Student: The target is coiled-coil domain containing 90B.

Target sequence: MVTQAQQEITVQQLMAHLDSIRKDMVILEKSEFANLRAENEKMKSELEQVKQQLINETSRIRADNKLDINLERSRVTDMFTDQEKKLMEATTEFTKKTEN

Starting binder: SERREAFIEFAEGLLADLDEQEEEFEKPISGSGIQENIDEAAEAIEDLDDDDPDVQAAAEVLEELADRWEALKDSGREIIEDQKESIRSLIRS

Predicted structure:
């Protein structure tokens, strides 16, 4: 229970208190949300950098594997060319013997 | 592949760090005293003559502050959840 004069003083003090609450909320918002956003941008940047490093390493490995595969294909091609030559030479010798 | 598994493990570690960040965000919220001060102001208004236009004005400001306080808390939680979803999206790509 308060008198009218006491109520006017109490309301003035209450409004000052509400303004103090408002200011505390602004301070908290500025400090905590700036920190949250800065940490999250840092995390996002780090994760993207790791992802790009993995893409680059995968591309290098694929290039090395492609080179190895091409070298093996060349070796196999040379082997079949050599076998083909030997077969042609053997066929020629056989044909010469049967003609005589 | 082994390298994609390493990326996923790193990203899941960041998701766990974000779970901890939620806890670290809630500590300043509860420790600020803002909810307690809002509750005290609400209690003080209940003791006053609610037919007085100045008391009505104070109640309207308090209601606005309480709404903004809830919105501020929700906004911070949303920042953290949005970051989690961004990381989950990178894992899927």
């Amino acid at each position: 229970m308060v008198t009218q004069a006491q109520q006017e003083i109490t309301v003035q003090q209450l409004m000052a208190h509400l303004d103090s609450i408002r200011k505390d909320m602004v301070i908290l918002e500025k400090s905590e949300f700036a920190n949250l956003r800065a940490e999250n941008e840092k995390m996002k940047s780090e994760l993207e950098q790791v992802k790009q490093q993995l893409i680059n390493e995968t591309s290098r490995i694929r290039a090395d594997n492609k080179l190895d595969i091409n070298l093996e294909r060349s070796r196999v091609t040379d082997m079949f060319t050599d076998q083909e030559k030997k077969l042609m030479e053997a066929t020629t010798e056989f044909t010469k013997k049967t003609e005589n | 592949s082994e390298r994609r598994e390493a990326f996923i493990e790193f990203a899941e570690g960041l998701l766990a760090d974000l779970d901890e960040q939620e806890e670290e965000f809630e500590k300043p919220i509860s420790g600020s005293g803002i909810q307690e001060n809002i509750d005290e102001a609400a209690e003080a208004i209940e003791d006053l003559d609610d037919d007085d236009p100045d008391v009505q004005a104070a109640a309207e400001v308090l209601e606005e502050l309480a709404d903004r306080w809830e919105a501020l808390k929700d906004s911070g939680r949303e920042i953290i959840e949005d970051q989690k979803e961004s990381i989950r999206s990178l894992i899927r790509s």

Tutor: All the structures and outcomes here are computed predictions, and none has been checked by experiment.

Student: What does A57E do in the binder's third helix?

Tutor: The design ranks about the same as the start, so alanine stays. It has no stable contact with the target, and the longer glutamate only grazes target M15.

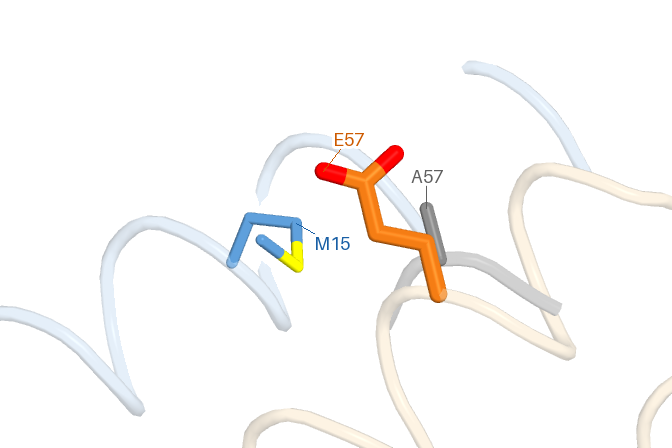
A57E beside target M15, with the old side chain gray, the new one orange and target residues blue. These views use one predicted model apiece and draw its polar contacts as dashes; the discussion ignores those that don't recur across predictions.

Student: And Q83T, further along that helix?

Tutor: Predicted affinity increases, making this the best design so far. Glutamine rests against target N40 and hydrogen-bonds to its backbone. Threonine also touches and hydrogen-bonds to N40, while adding contact with target K44. A compact polar side chain may fit this spot more closely.

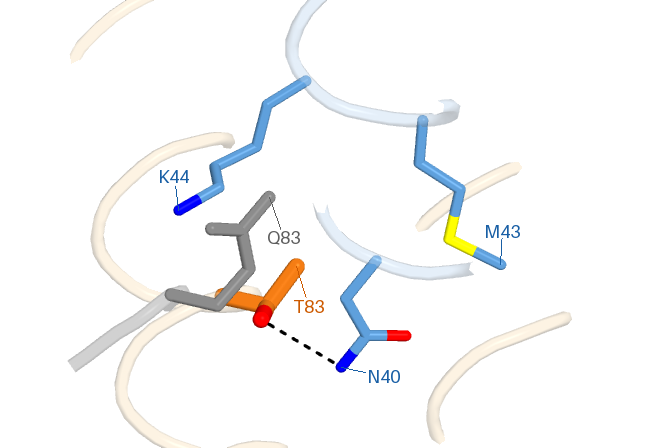
Q83T with target N40, M43 and K44.

Student: With Q83T carried forward, what about F10Y/N37R/G76R?

Tutor: The ranking hardly moves, and none is kept. Binder R37, in helix 2, trades contact with target H17 for a hydrogen bond to S20 and a salt bridge to D24. Binder R76 reaches target F33 and L36, which glycine only skimmed. However, binder Y10 keeps target L47 but loses E46 and V50, and binder Q21 loses its hydrogen bond to target N40. Gains and losses may cancel.

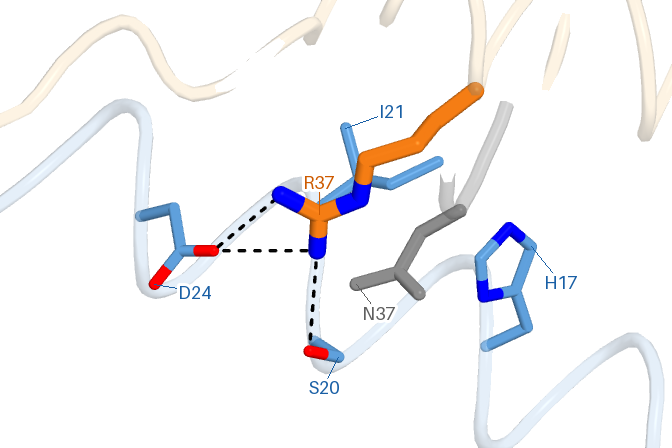
N37R with target H17, S20, I21 and D24.

Student: How does F25W fare in helix 1?

Tutor: Predicted affinity is essentially unchanged, so phenylalanine stays. Both rings lie against target F33 and L36. The larger tryptophan also reaches target E32, without evident benefit.

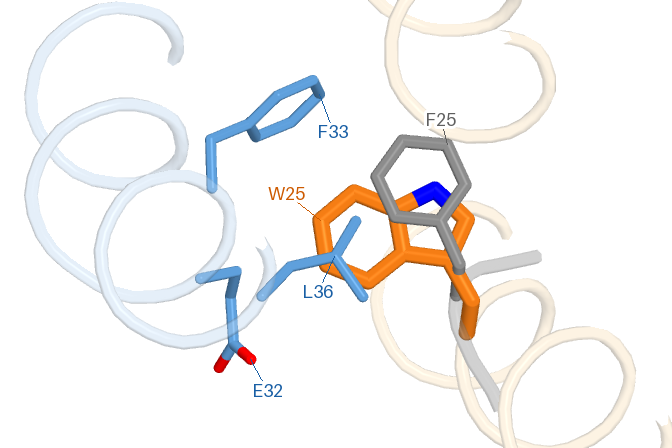
F25W with target E32, F33 and L36.

Student: What about L72I in helix 3?

Tutor: It ranks level with the best design so far and is set aside. Leucine contacts target E29 and F33, whereas isoleucine contacts M25 and E29, apparently an even exchange of hydrophobic partners.

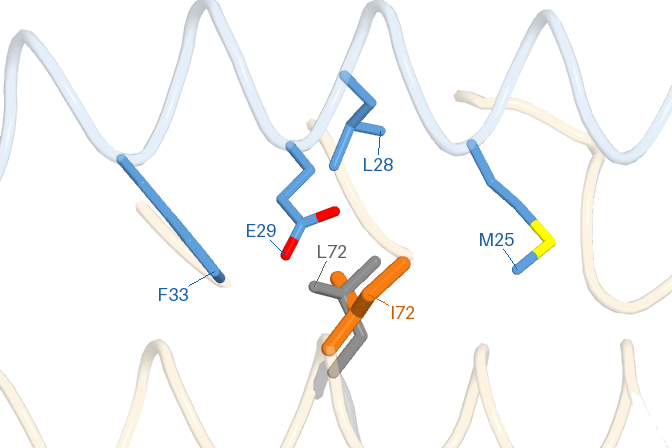
L72I with target M25, L28, E29 and F33.

Student: And D52E, in the loop before helix 3?

Tutor: The modelled interface is about as good as before, and aspartate stays. Its hydrogen bond to target Q7 gives way to glancing contacts with Q4 and Q7, while binder D54 picks up target V11. That bond seems dispensable here.

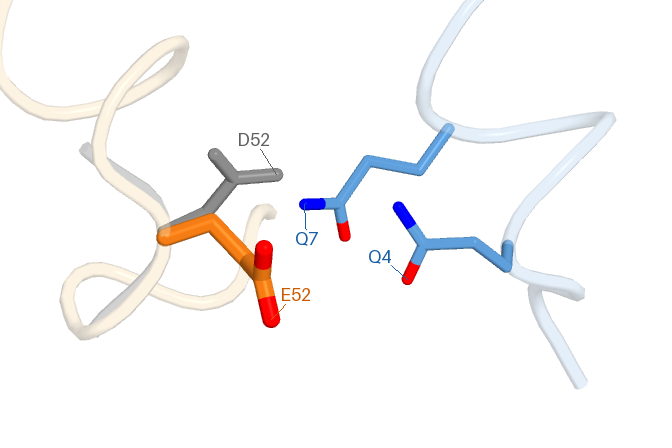
D52E with target Q4 and Q7.

Student: What happens with S86F, near the end of helix 3?

Tutor: The modelled interface improves, and this becomes the best design so far. Serine contacts only target K44, while phenylalanine spans K44 and E48. Those charged residues have carbon-rich stems, which may offer the ring a nonpolar surface. Elsewhere, binder R3 gains target L54 and binder I79 gains target N40, although binder R4 approaches the similarly charged target K51.

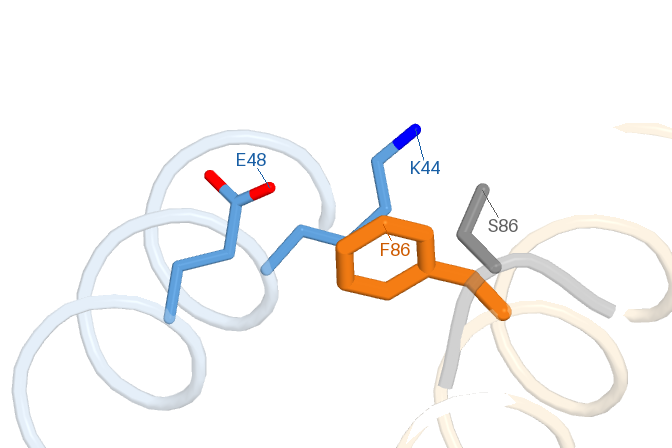
S86F with target K44 and E48.

Student: Building on Q83T/S86F, what does V55S do?

Tutor: Predicted affinity holds steady, so valine stays. From the start of helix 3, it brushes target Q7 and V11. Serine's hydroxyl makes a hydrogen bond to Q7, and binder L48 gains target V11. The new bond may do little more than replace one with water.

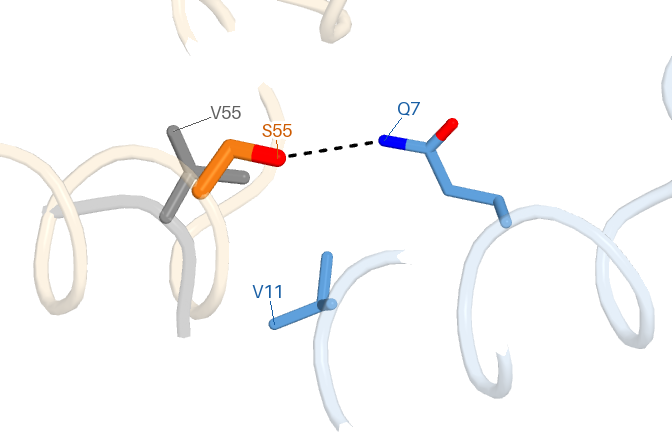
V55S with target Q7 and V11.

Student: What about F25N?

Tutor: This design ranks about the same and is not kept. The small, polar asparagine retains only faint contact with target F33 and L36, where the ring sat. Binder Q21 also loses a hydrogen bond to target E39, while binder L72 gains target M25. The ring appears unnecessary in this setting.

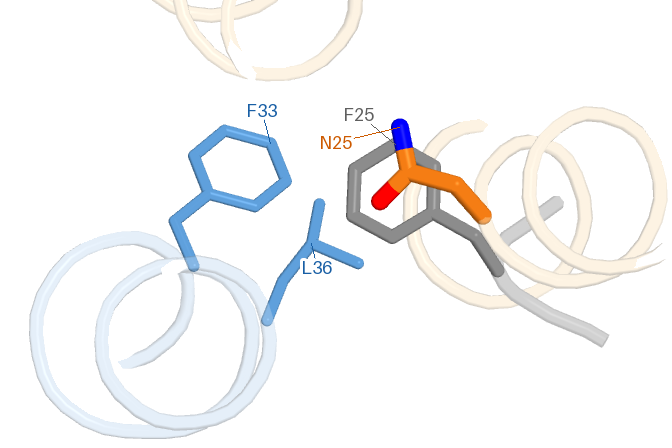
F25N with target F33 and L36.

Student: And E2S, at the start of helix 1?

Tutor: There is no real change in rank, and glutamate stays. Neither side chain makes lasting contact with the target.

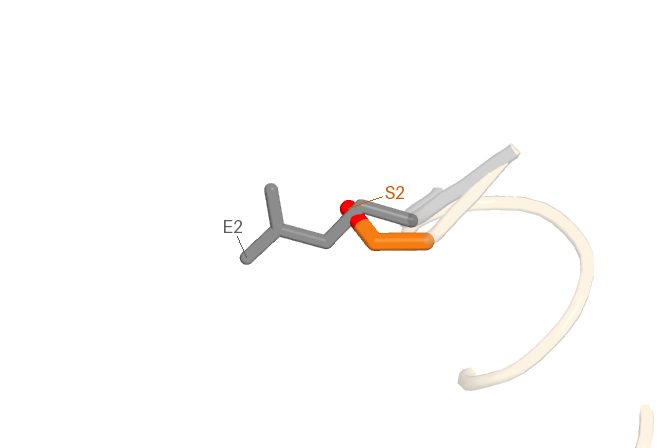
E2S, with no target residue near enough to draw.

Student: How about E40L in helix 2?

Tutor: The modelled interface neither improves nor deteriorates, so the mutation is dropped. Glutamate skims target H17, and leucine finds no stable partner, though binder N37 gains a backbone hydrogen bond to H17. A hydrophobic side chain presumably needs a surface within reach to help.

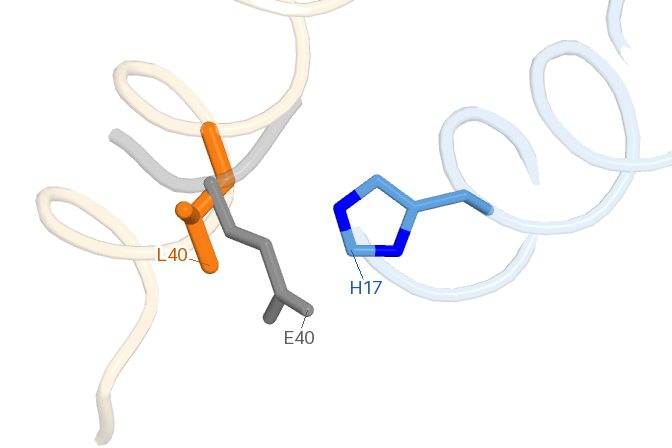
E40L with target H17.

Student: What does F7A do in helix 1?

Tutor: Predicted affinity decreases, so phenylalanine stays. Its ring nestles among target L47, V50, K51 and L54, whereas alanine only just reaches V50. Binder A11 also loses target L47, and binder L90 loses a backbone hydrogen bond to target K51. A methyl group is probably too small to cover this largely hydrophobic patch.

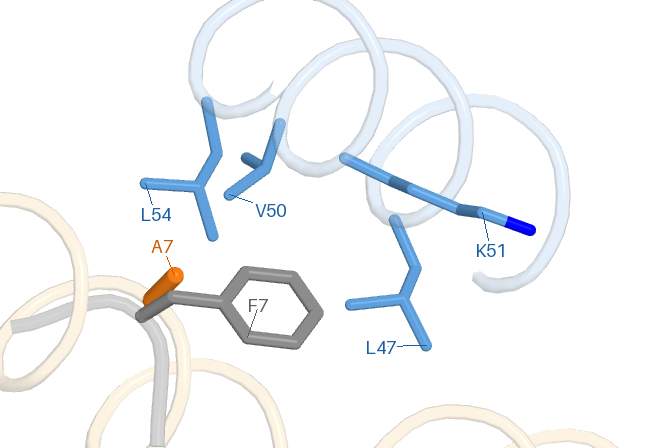
F7A with target L47, V50, K51 and L54.

Student: And R68A in helix 3?

Tutor: It ranks alongside the best design so far and is not adopted. Arginine's contact with target M25 fades with alanine, and binder R3 loses target E57. Neither contact seems to count for much.

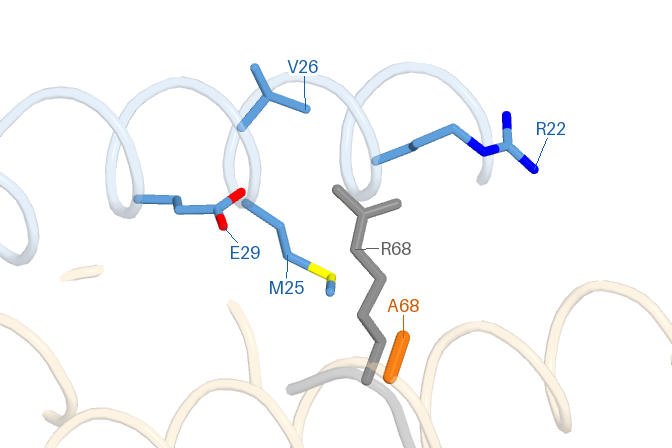
R68A with target R22, M25, V26 and E29.

Student: What comes of L18A/I34Y/L62I, one mutation in each helix?

Tutor: The design ranks far worse and is discarded. Alanine at binder position 18 nearly loses leucine's contact with target M43. Binder Y34 still meets target D24 and M25, and binder I62 still meets target L18. Despite some gains elsewhere, including a salt bridge from binder E64 to target R22, binder L14, P28 and N37 lose target M43, E32 and H17, respectively. Uncovering the hydrophobic M43 may contribute, but no single mutation can be blamed.

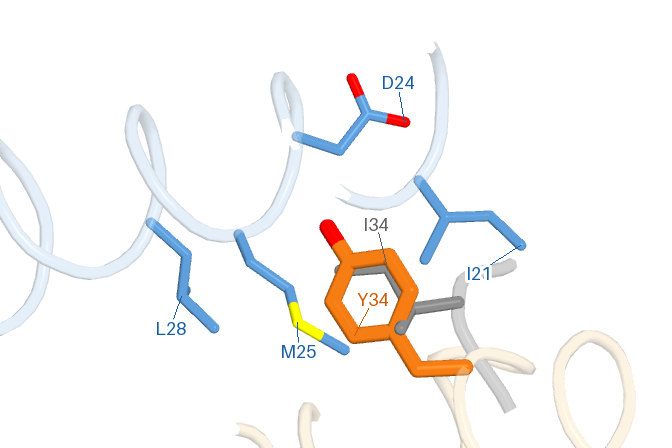
I34Y with target I21, D24, M25 and L28.

Student: What about L18R/Q21I/I38V?

Tutor: The modelled interface deteriorates, so none is kept. In helix 1, binder R18 exchanges hydrophobic contact with target M43 for a hydrogen bond to N40. Binder I21 keeps target L36 but cannot make glutamine's hydrogen bonds to E39 and N40. In helix 2, binder V38 preserves the contact with target I21. Either helix 1 mutation could be costly, though their effects are not separated.

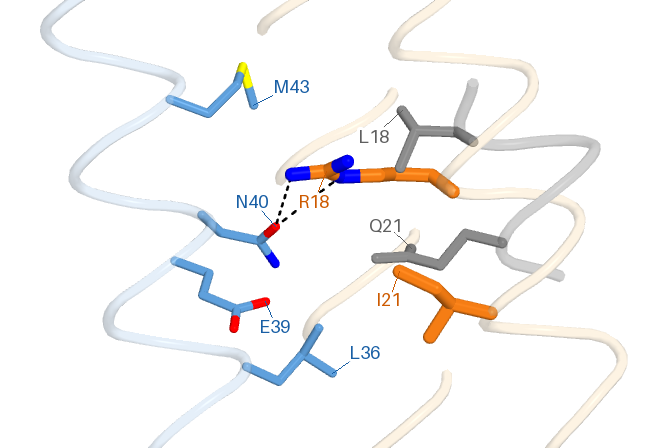
Q21I and L18R with target L36, E39, N40 and M43, the old binder overlaid on the new pose.

Student: And F25W/P28V/I79N?

Tutor: Predicted affinity increases, and all three join the best design so far. Binder W25 keeps target F33 and L36 and adds L28 and E32. Binder V28 keeps proline's contact with target E32 and also reaches L28, as does binder L72. In helix 3, N79 gives up isoleucine's contact with target R37, keeps L36 and hydrogen-bonds to N40. Meanwhile, binder T83 and Q21 lose hydrogen bonds to target N40 and E39, respectively.

Fuller hydrophobic coverage of target L28 is a plausible explanation. Since F25W alone makes no difference in an earlier design, the credit belongs to the combination.

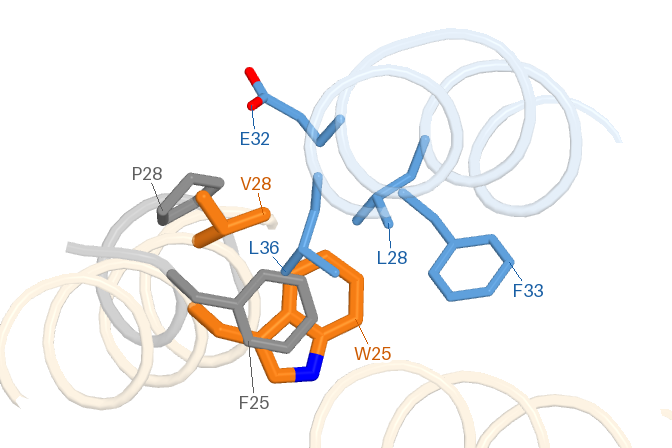
F25W and P28V with target L28, E32, F33 and L36.

Student: From there, what does W69M do in helix 3?

Tutor: The rank is much the same, and tryptophan stays. Methionine keeps target M25 but not L28. Binder W25 and V28 also lose target L28, while binder I34 gains it. That may compensate, but it cautions against explaining the previous gain by L28 alone.

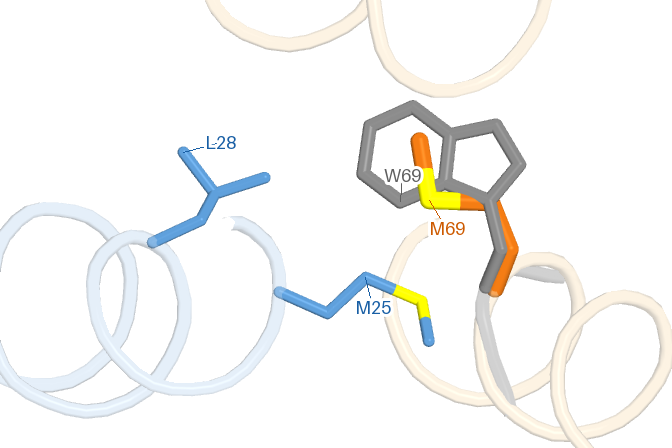
W69M with target M25 and L28.

Student: How does F7D/L14I/F86A fare?

Tutor: It ranks worse and is not kept. Binder D7 puts a small, charged group where the ring sat, losing target L47 and only brushing V50, K51 and L54. Binder I14 keeps target M43 but loses L47, and binder A86 keeps target K44 but loses E48. Binder F10 gains target V50, evidently not enough. The result agrees with F7A and S86F, though each mutation's share is unknown.

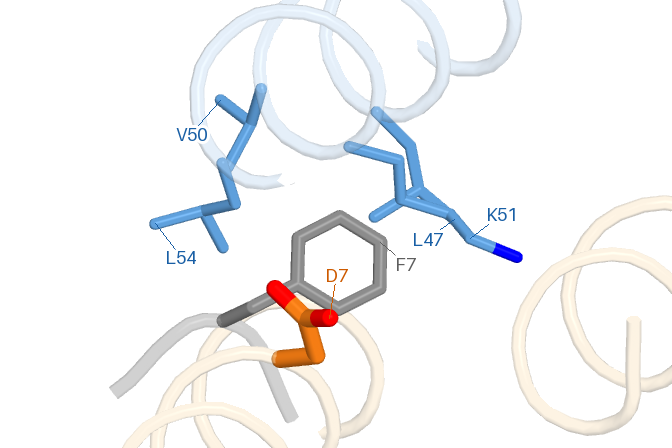
F7D with target L47, V50, K51 and L54.

Student: Which design is best overall?

Tutor: The one carrying F25W/P28V/I79N/Q83T/S86F. It ranks far better than the start, and its interface is predicted with confidence.

Final binder: SERREAFIEFAEGLLADLDEQEEEWEKVISGSGIQENIDEAAEAIEDLDDDDPDVQAAAEVLEELADRWEALKDSGRENIEDTKEFIRSLIRS

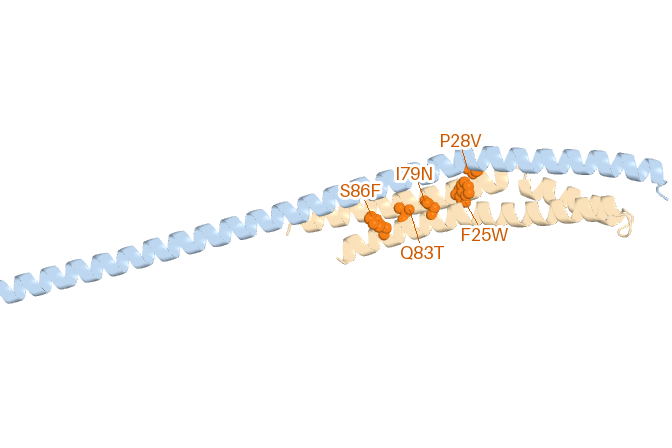
The final complex, with the target pale blue, the binder pale orange and side chains that differ from the start as orange spheres.

Student: So what does this target want from a binder?

Tutor: The predictions favor hydrophobic coverage along its helical surface. The clearest cases are aromatic rings at binder position 7, against target L47, V50, K51 and L54, and at 86, across target K44 and E48. They also favor a compact, polar threonine at 83, beside target N40 and K44, and binder W25, V28 and N79 as a set, facing the target from L28 to N40.

With less certainty, they favor keeping binder L14 and L18 against target M43, and binder Q21 as a hydrogen-bond partner for target N40. Extra polar bonds alone offer no reliable gain, nor do mutations at positions that scarcely reach the target. What the predictions suggest avoiding is a small or charged replacement for binder F7, and probably for binder L18, or a small side chain in place of binder F86.